# Nanobody mutants against a cyanobacterial Roadblock/LAMTOR2 domain-containing protein

The target was a Roadblock/LAMTOR2 domain-containing protein from Cyanophyceae.

Target sequence: MIGAAVFDLSGLPKEYFTSTNGATSTTTTWVQTTFQALGLRSLLSSSLQVDGFRHAVIQGEGYSALVVKQSGRYIALLTNQQDIMSLGESFIQWARQFEPAELRANPRFRVT

Starting nanobody, numbered sequentially along the chain: QVQLQESGGGLVQAGGSLRLSCAASGSISDFFFMGWYRQAPGKQRELLASIVLGFGTFYADSVKDRFTISRDNAKNTVYLQINSLKPEDTAVYYCNSIRDYPGGPSEEYWGQGTQVTVSS

In silico complex, binder last:
Amino acid sequence: MIGAAVFDLSGLPKEYFTSTNGATSTTTTWVQTTFQALGLRSLLSSSLQVDGFRHAVIQGEGYSALVVKQSGRYIALLTNQQDIMSLGESFIQWARQFEPAELRANPRFRVT
Amino acid sequence: QVQLQESGGGLVQAGGSLRLSCAASGSISDFFFMGWYRQAPGKQRELLASIVLGFGTFYADSVKDRFTISRDNAKNTVYLQINSLKPEDTAVYYCNSIRDYPGGPSEEYWGQGTQVTVSS
């Protein structure tokens, strides 16, 4: 795991946690992509009258982002692992309970 | 292929402590995720503690000040120290891990579980 971001329910980014020792893998490209994906999901949910978000995976070149819904927000988790979908339900369940603010005590991460 | 085996469970009086062990049949140094879960009869399985590669250790609020997860890579073992035990901690405790493989799908492993019973 190399990054995390918090989004409000409209998909606006509120807080980023980026590696202090990371290189280009801490760029904002994945956050911008996640923001756009959450916006599109919101439009589709409203237009189709469909509710219920479980999780989403954004598969990029050299990275993956898992997006989960928590109470009152979305959390995105960045990894350089190749296939986060194969991590199974155990990791998704962990992600739904994860508190990104705990990374404030981790010296490998910076709050943006 | 990795096999996980839990041990250290048993019967203990309220206020007591146990150390649960999860022995792996192979190296754990590169595991992406290692977690401890429990399931009481008639209840859903709940995540208690985890080690996540790159992020560190995490705890459920219900156990945060009483449980400690740790690992010993030399012994290929993950531990859960469970202190100040209460009757509501009675459950089967499971170890879970996820190994990431370059160029292939990650593999998830579960142990068989160890019973913890806390008498009042």

Every structure and binding effect described here was a computational prediction, not a measurement.

## 1. Asp100→Leu

Placed in the working design (the best binder so far, initially the starting nanobody), Asp100→Leu seemed highly unfavorable to predicted binding. Asp100, in CDR3, had rested against target Gln81 and formed a hydrogen bond with it. The mutant could not be placed reliably on the target and was discarded. Leucine has no polar side-chain atoms, so loss of that bond was a plausible cause.

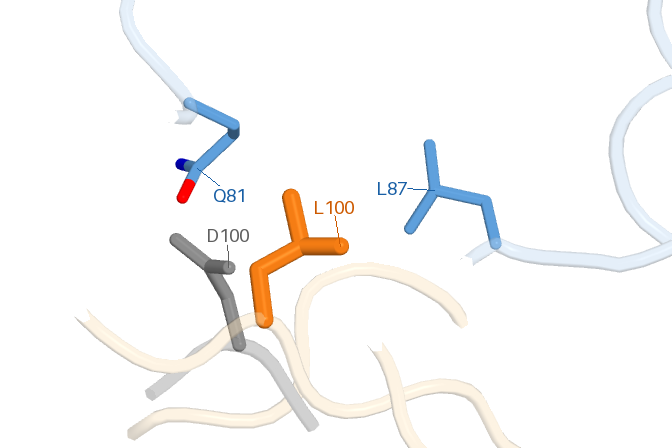
Asp100→Leu near Gln81 and Leu87, with the old side chain in gray, the new one in orange and target residues in blue. Only one of the repeated predictions is pictured each time, with dashes for its possible hydrogen bonds; the text goes by what most predictions agree on, which may be fewer bonds.

## 2. Phe32→Trp, Val52→Asp and Phe55→Met

For Phe32→Trp, Val52→Asp and Phe55→Met together, the computed verdict was strong destabilization of binding. Phe32 in CDR1 had contacted target Met1, Gln81, Leu87 and Phe91. In CDR2, Val52 had touched target Met1 and Trp94, while Phe55 had occupied a largely hydrophobic pocket. No dependable binding geometry emerged. Burying a charge at position 52 may have been costly, but the changes could not be judged separately, and none was kept.

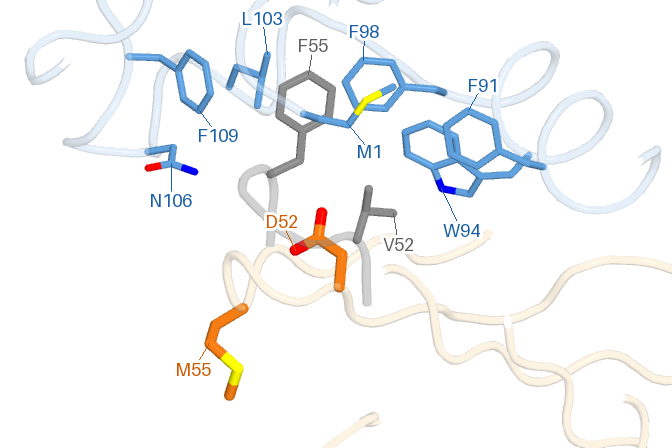
Phe55→Met and Val52→Asp with target Met1, Phe91, Trp94, Phe98, Leu103 and Phe109.

## 3. Ser50→Phe

Ser50→Phe yielded a binder predicted to grip the target about as firmly as the working design. Ser50, in CDR2, had made a hydrogen bond to target Trp94. Phenylalanine instead lay against target Ser90 and Trp94, and the nanobody bound in a different orientation. The new packing may have offset the lost bond, but with no net gain, serine was retained.

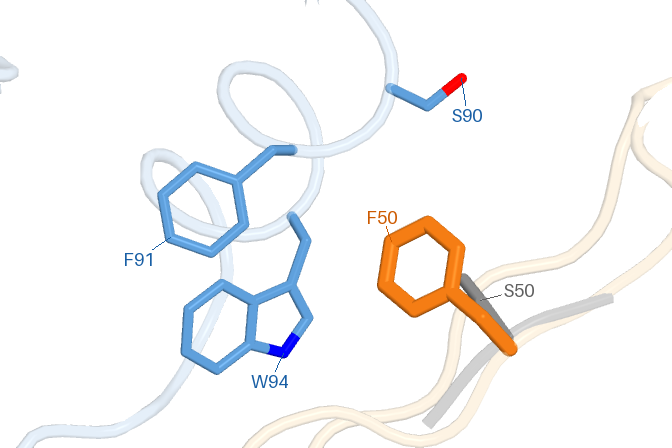
Ser50→Phe beside target Ser90, Phe91 and Trp94.

## 4. Phe33→Asp, Phe55→Ile and Glu108→Arg

The combined effect of Phe33→Asp, Phe55→Ile and Glu108→Arg on modelled binding was severely detrimental. Phe33 in CDR1 had leaned on target Phe91 and Trp94, and Glu108 in CDR3 had hydrogen-bonded to target Ser90. The mutant removed two aromatic rings from the interface and reversed a charge, and its position on the target became uncertain. Any of these changes could have contributed, and all were dropped.

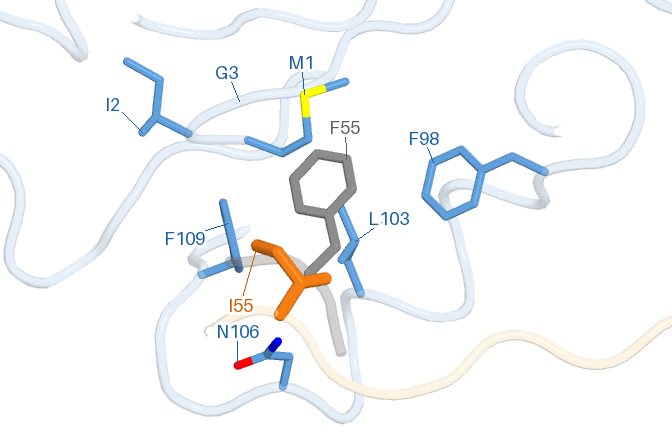
Phe55→Ile among target Met1, Gly3, Phe98, Leu103 and Phe109.

## 5. Asp100→Asn

It seemed that Asp100→Asn, when introduced into the working design, was very unfavorable to predicted binding. Asparagine is close to aspartate in size and can still form hydrogen bonds, yet no trustworthy complex was obtained. Together with the leucine mutant, this suggested that the contact with target Gln81, or the shape of CDR3, depended on the carboxylate itself. Asp100 stayed.

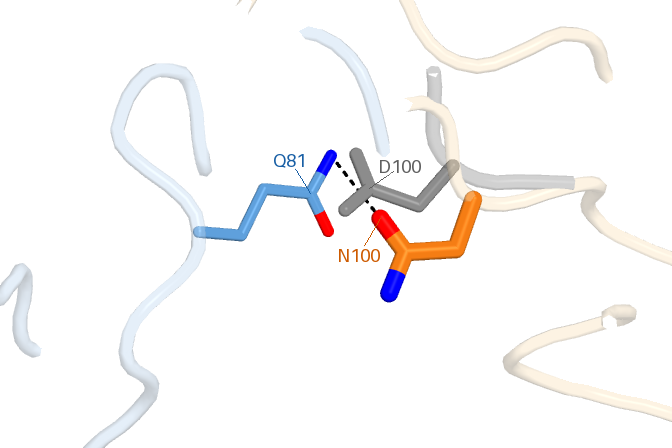
Asp100→Asn next to target Gln81.

## 6. Phe33→Arg

Phe33→Arg was computed to be strongly destabilizing for binding. The original ring had met target Phe91 and Trp94 on the face of a helix, whereas the mutant found no well-defined placement and was rejected. A flexible, charged side chain probably suited this aromatic surface poorly, a reading also compatible with the aspartate in mutant 4.

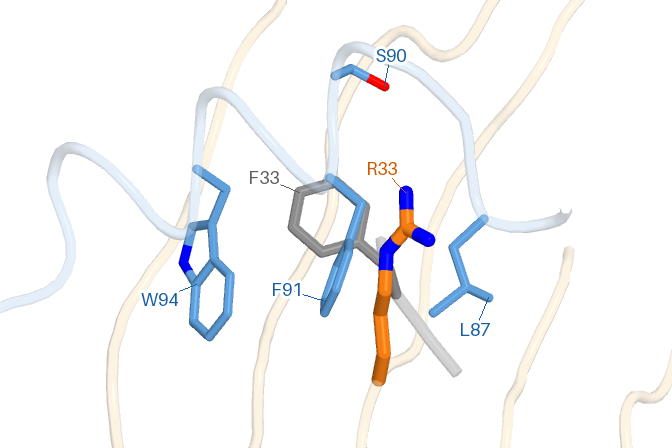
Phe33→Arg facing target Leu87, Ser90, Phe91 and Trp94.

## 7. Phe32→His

Phe32→His gave a binder expected to hold the target far less firmly than the working design. Phe32 had sat in mostly nonpolar surroundings that included target Met1, Leu87 and Phe91. Histidine kept a ring, but a smaller and more polar one, and the binding mode was left unresolved. Aromatic character alone was apparently insufficient, and phenylalanine was retained.

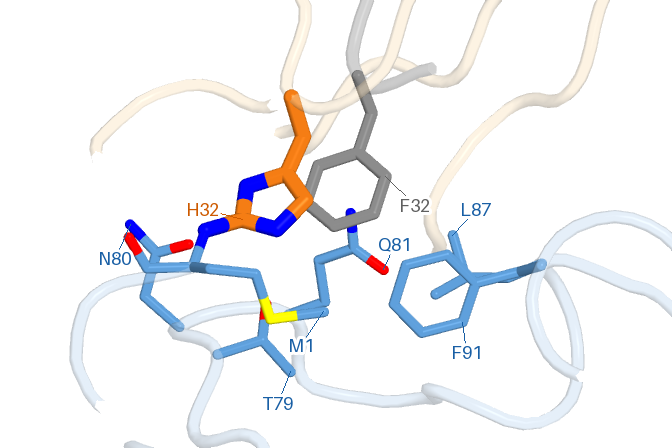
Phe32→His with target Met1, Thr79, Gln81, Leu87 and Phe91.

## 8. Phe55→Gln

The predicted effect of Phe55→Gln on binding was highly detrimental. Phe55 had filled a pocket lined by target Met1, Gly3, Leu77, Trp94, Phe98, Leu103 and Phe109, while its backbone hydrogen-bonded to target Asn106. The mutant had no reliable bound arrangement and was set aside. Glutamine likely filled the space poorly, and its amide would have had to shed water in a pocket offering few polar partners.

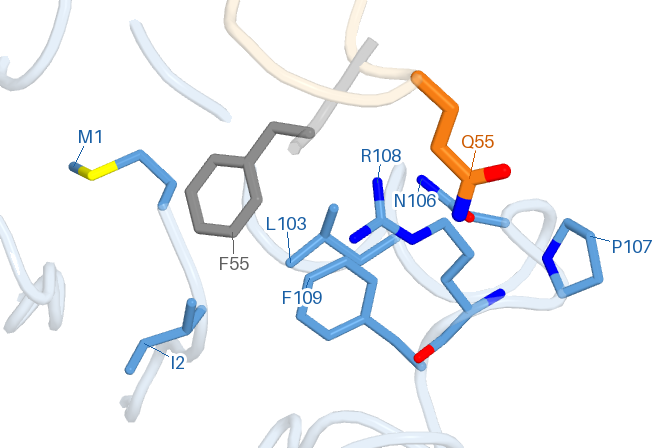
Phe55→Gln near target Met1, Leu103, Asn106 and Phe109.

## 9. Ser50→Leu

In the working design, Ser50→Leu appeared very unfavorable to computed binding. Leucine could not keep serine's hydrogen bond to target Trp94, and no credible complex formed. Phenylalanine had given up the same bond without penalty, however, so neither that loss nor added bulk was a sufficient explanation. The contacts did not account for the difference, and Ser50 remained.

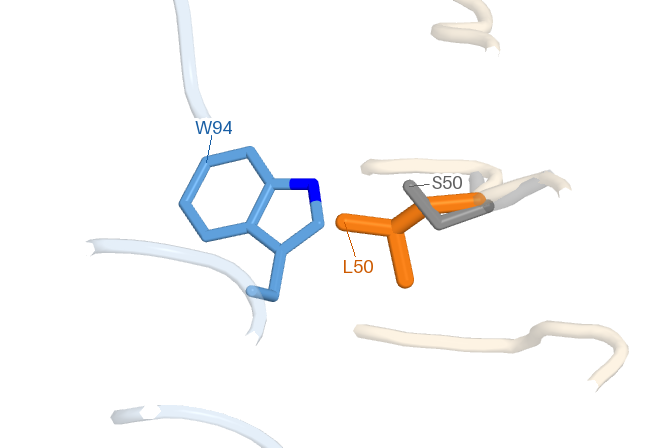
Ser50→Leu beside target Trp94.

## 10. Val52→Pro

The verdict on Val52→Pro was a large predicted destabilization of binding. Valine had provided a compact nonpolar contact with target Met1 and Trp94, and the mutant could not be positioned with any certainty. Proline is also nonpolar, but it restricts the backbone and lacks an amide hydrogen, so it may have distorted the CDR2 loop that presented Phe55. The change was not kept.

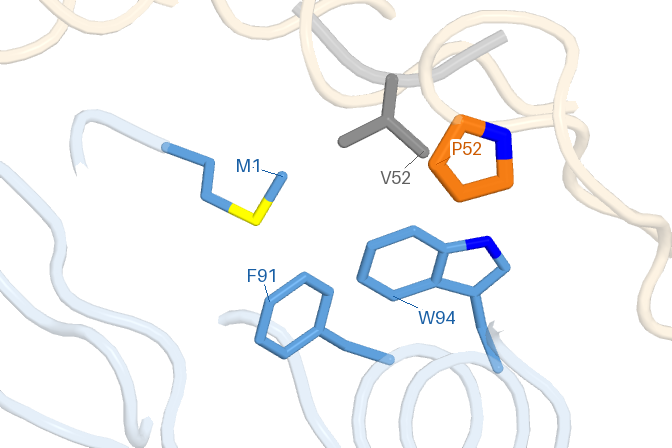
Val52→Pro with target Met1, Phe91 and Trp94.

## 11. Phe55→Val

Phe55→Val produced a binder with a much weaker predicted grip than the working design, and it was discarded. No convincing bound structure was found. Valine preserved the hydrophobic character of the position but was probably too short to reach across the pocket to target Leu77 and Leu103. As with glutamine, the result pointed to a need for a large nonpolar ring.

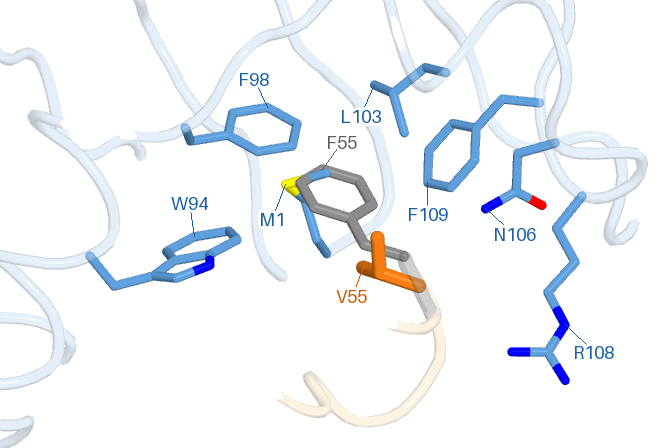
Phe55→Val among target Met1, Trp94, Phe98, Leu103 and Phe109.

## 12. Val52→Lys, Gly103→Met and Ser106→Gln

The joint effect of Val52→Lys, Gly103→Met and Ser106→Gln on predicted binding was sharply detrimental. In CDR3, Gly103 had made no persistent contact with the target, and Ser106 had formed a backbone hydrogen bond with target Ser86. The mutant's placement was indeterminate. A charge near target Trp94, lost glycine flexibility or crowding near target Ser86 could each have been responsible. None of the changes was carried forward.

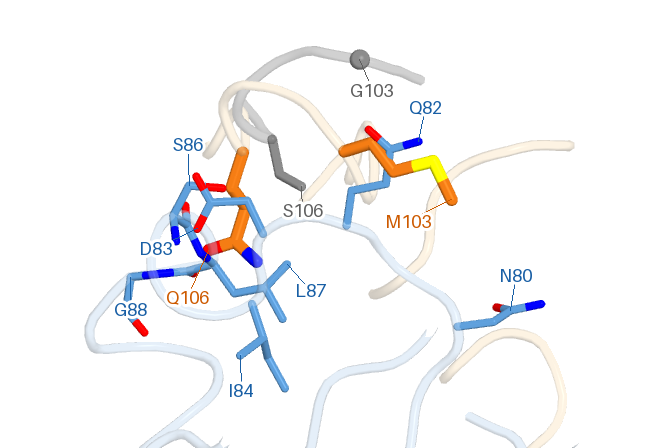
Gly103→Met and Ser106→Gln near target Gln82, Asp83, Ile84, Ser86 and Leu87.

## 13. Ile98→Ser

Ile98→Ser seemed highly unfavorable to modelled binding when placed in the working design. Ile98, in CDR3, had rested on target Leu87, and the serine mutant gave no dependable complex. A small hydroxyl-bearing side chain probably could not replace the nonpolar surface that isoleucine offered to that leucine. Ile98 was retained.

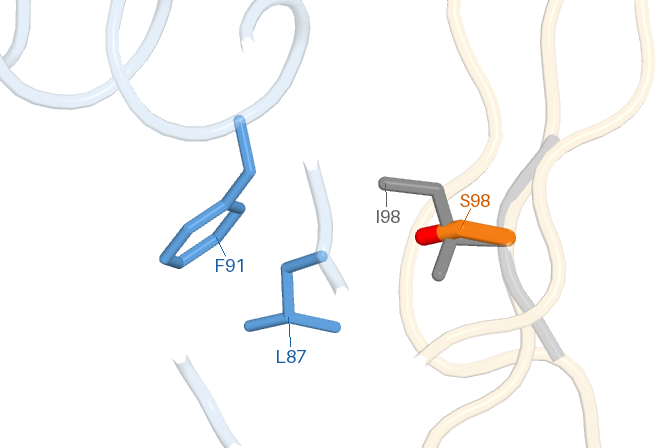
Ile98→Ser near target Leu87 and Phe91.

## 14. Phe58→Val, Pro102→Gln and Ser106→Ala

Together, Phe58→Val, Pro102→Gln and Ser106→Ala were computed to be stabilizing for binding, and this mutant became the working design. In CDR2, Val58 kept the contacts that phenylalanine had made with target Trp94 and Phe98, and touched Gln97 instead of Glu102. In CDR3, Ala106 preserved the backbone hydrogen bond to target Ser86 and also nestled against that residue. Position 102 had no lasting target contact before or after.

Other contacts shifted too. Binder Phe33 moved from target Trp94 to Ser90, framework Tyr37 gained a hydrogen bond to target Ser90, and Val52 reached target Phe91. Binder Phe32 lost target Gln81, and framework Leu47 lost target Trp94. The gain may have reflected this broader resettling along the helix and could not be assigned to one change.

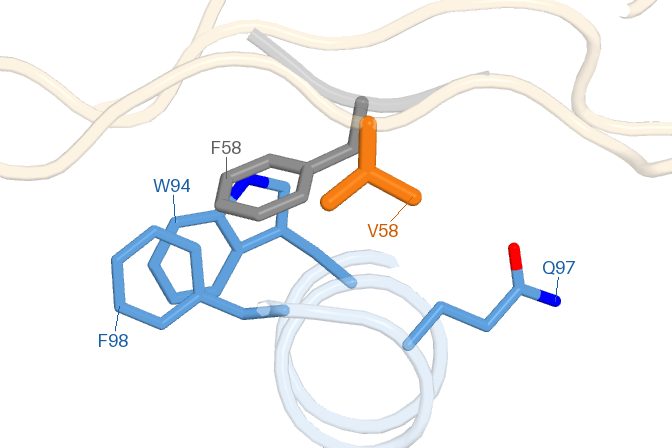
Phe58→Val against target Trp94, Gln97 and Phe98.

## 15. Val58→Lys

Val58→Lys yielded a binder predicted to grip the target much less firmly than the new working design. Valine had lain against target Trp94, Gln97 and Phe98, while the lysine mutant had no well-supported binding mode. Both phenylalanine and valine had been accommodated here, which suggested that nonpolar character mattered more than exact size. Val58 was kept.

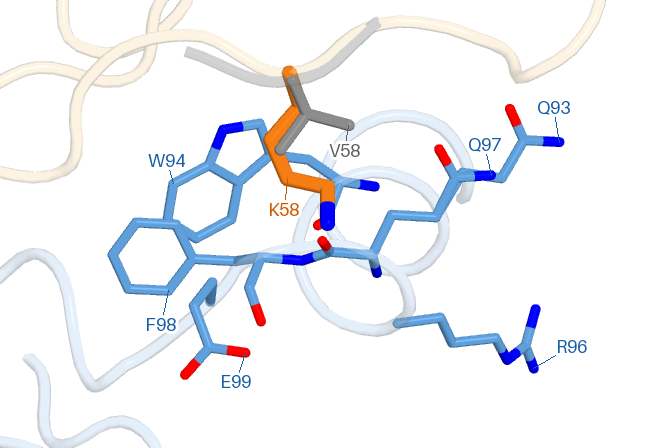
Val58→Lys near target Gln93, Trp94, Gln97 and Phe98.

## 16. Thr57→Glu

The effect of Thr57→Glu on predicted binding was detrimental. Thr57, in CDR2, had only grazed target Trp94, and glutamate made similarly faint contact with target Trp94 and Glu102. Repulsion between the two glutamates was possible, although such marginal contacts did not firmly explain the loss. The change was dropped.

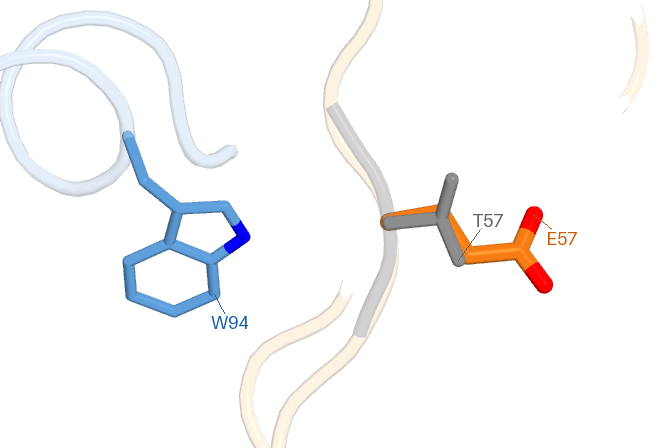
Thr57→Glu beside target Trp94.

## 17. Phe32→Lys, Val52→Lys and Gly56→Leu

Phe32→Lys, Val52→Lys and Gly56→Leu, introduced together, appeared very unfavorable to computed binding. Phe32 and Val52 had both contacted target Phe91, and the backbone of Gly56 in CDR2 had hydrogen-bonded to target Trp94. The mutant could not be located reliably on the target and was rejected. It put positive charges into a hydrophobic patch and added bulk to a tightly apposed stretch of backbone, but these possible costs were not separated.

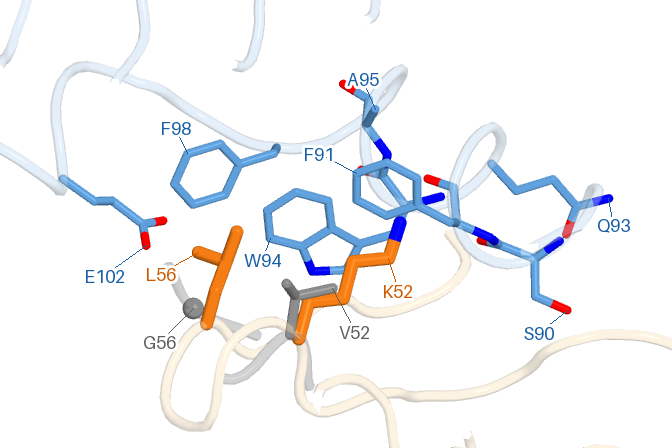
Gly56→Leu and Val52→Lys with target Phe91, Trp94, Phe98 and Glu102.

## 18. Gly54→Tyr

Gly54→Tyr was predicted to be strongly stabilizing for binding, and the mutant became the working design. Gly54, in CDR2, had contributed only a backbone hydrogen bond to target Asn106. Tyrosine kept that bond and added contacts with target Ile2 and Arg108. Binder Phe32 also gained target Thr79, while both Phe32 and Phe55 lost target Met1.

The benefit probably came from covering surface that glycine had left unused. A tyrosine ring can lie against both an aliphatic side chain and an arginine, while its hydroxyl tolerates exposure to water.

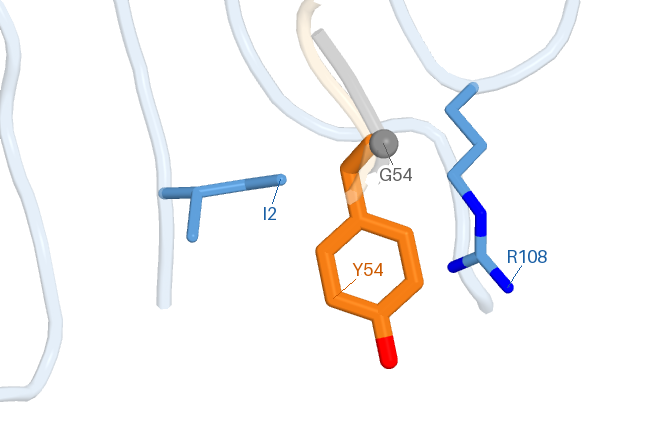
Gly54→Tyr with target Ile2 and Arg108.

## 19. Phe55→Val

In the Tyr54-containing working design, Phe55→Val gave a binder expected to grip the target less firmly. Valine kept target Trp94 and Phe109 but lost Gly3, Leu77 and Leu103. It instead touched target Met1 and Phe98 and made a backbone hydrogen bond to Asn106. Binder Asn96 gained a hydrogen bond to target Ser90, but Phe32 lost target Thr79 and Tyr54 lost target Ile2.

Unlike mutant 11, this one retained a defined binding mode, perhaps because the intervening changes supplied other anchors. Valine still appeared to underfill the pocket, and Phe55 was kept.

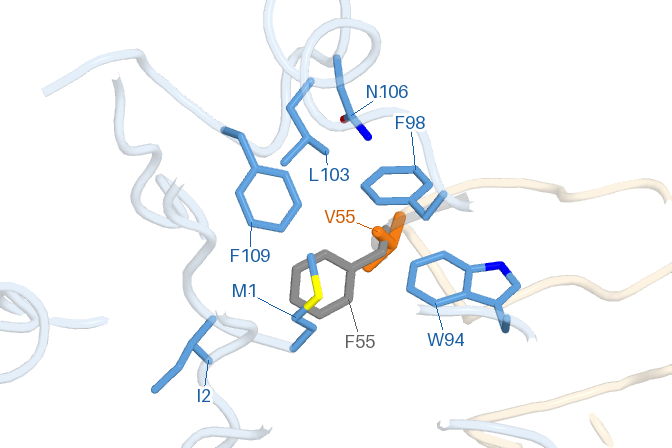
Phe55→Val with target Met1, Trp94, Phe98, Asn106 and Phe109.

## The best design and what the predictions favored

Mutant 18 was the best design overall, carrying Gly54→Tyr, Phe58→Val, Pro102→Gln and Ser106→Ala. Its predicted binding was far better than that of the starting nanobody, although its modelled interface was only moderately certain.

Final sequence: QVQLQESGGGLVQAGGSLRLSCAASGSISDFFFMGWYRQAPGKQRELLASIVLYFGTVYADSVKDRFTISRDNAKNTVYLQINSLKPEDTAVYYCNSIRDYQGGPAEEYWGQGTQVTVSS

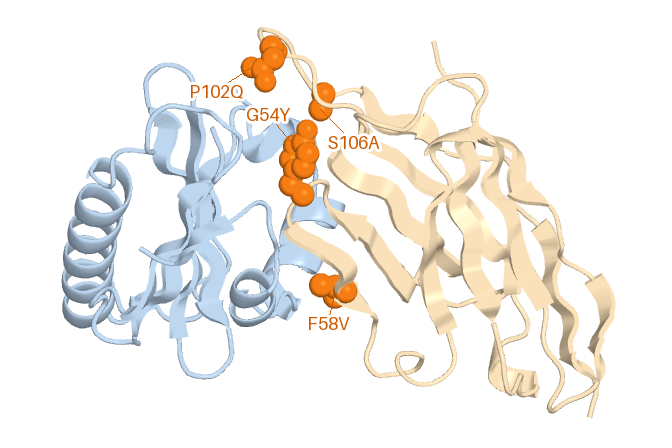
The whole final complex, with the target in pale blue, the binder in pale orange and side chains that differ from the start as orange spheres.

The predictions favored a largely hydrophobic interface led by CDR2. Binder position 55 called for phenylalanine in the pocket formed by target Gly3, Leu77, Trp94, Leu103 and Phe109, with tyrosine at 54 covering target Ile2 and Arg108. Nonpolar side chains at 52 and 58, both valine in the best design, suited the aromatic surface around target Trp94. Binder Phe32, Phe33 and Ile98 covered the helix bearing target Leu87, Ser90 and Phe91.

Among polar contacts, the predictions favored aspartate at binder position 100, facing target Gln81, where even asparagine was a poor substitute. The best design also had hydrogen bonds from Tyr37 to target Ser90, and from the backbones of Tyr54, Gly56 and Ala106 to target Asn106, Trp94 and Ser86, respectively.

The predictions argued against charged or polar replacements at binder positions 32, 33, 55, 58 and 98, and against shrinking Phe55. Leucine at 50, proline at 52 and glutamate at 57 were also disfavored. Charges at 52 looked best avoided as well, although they were tested only alongside other changes.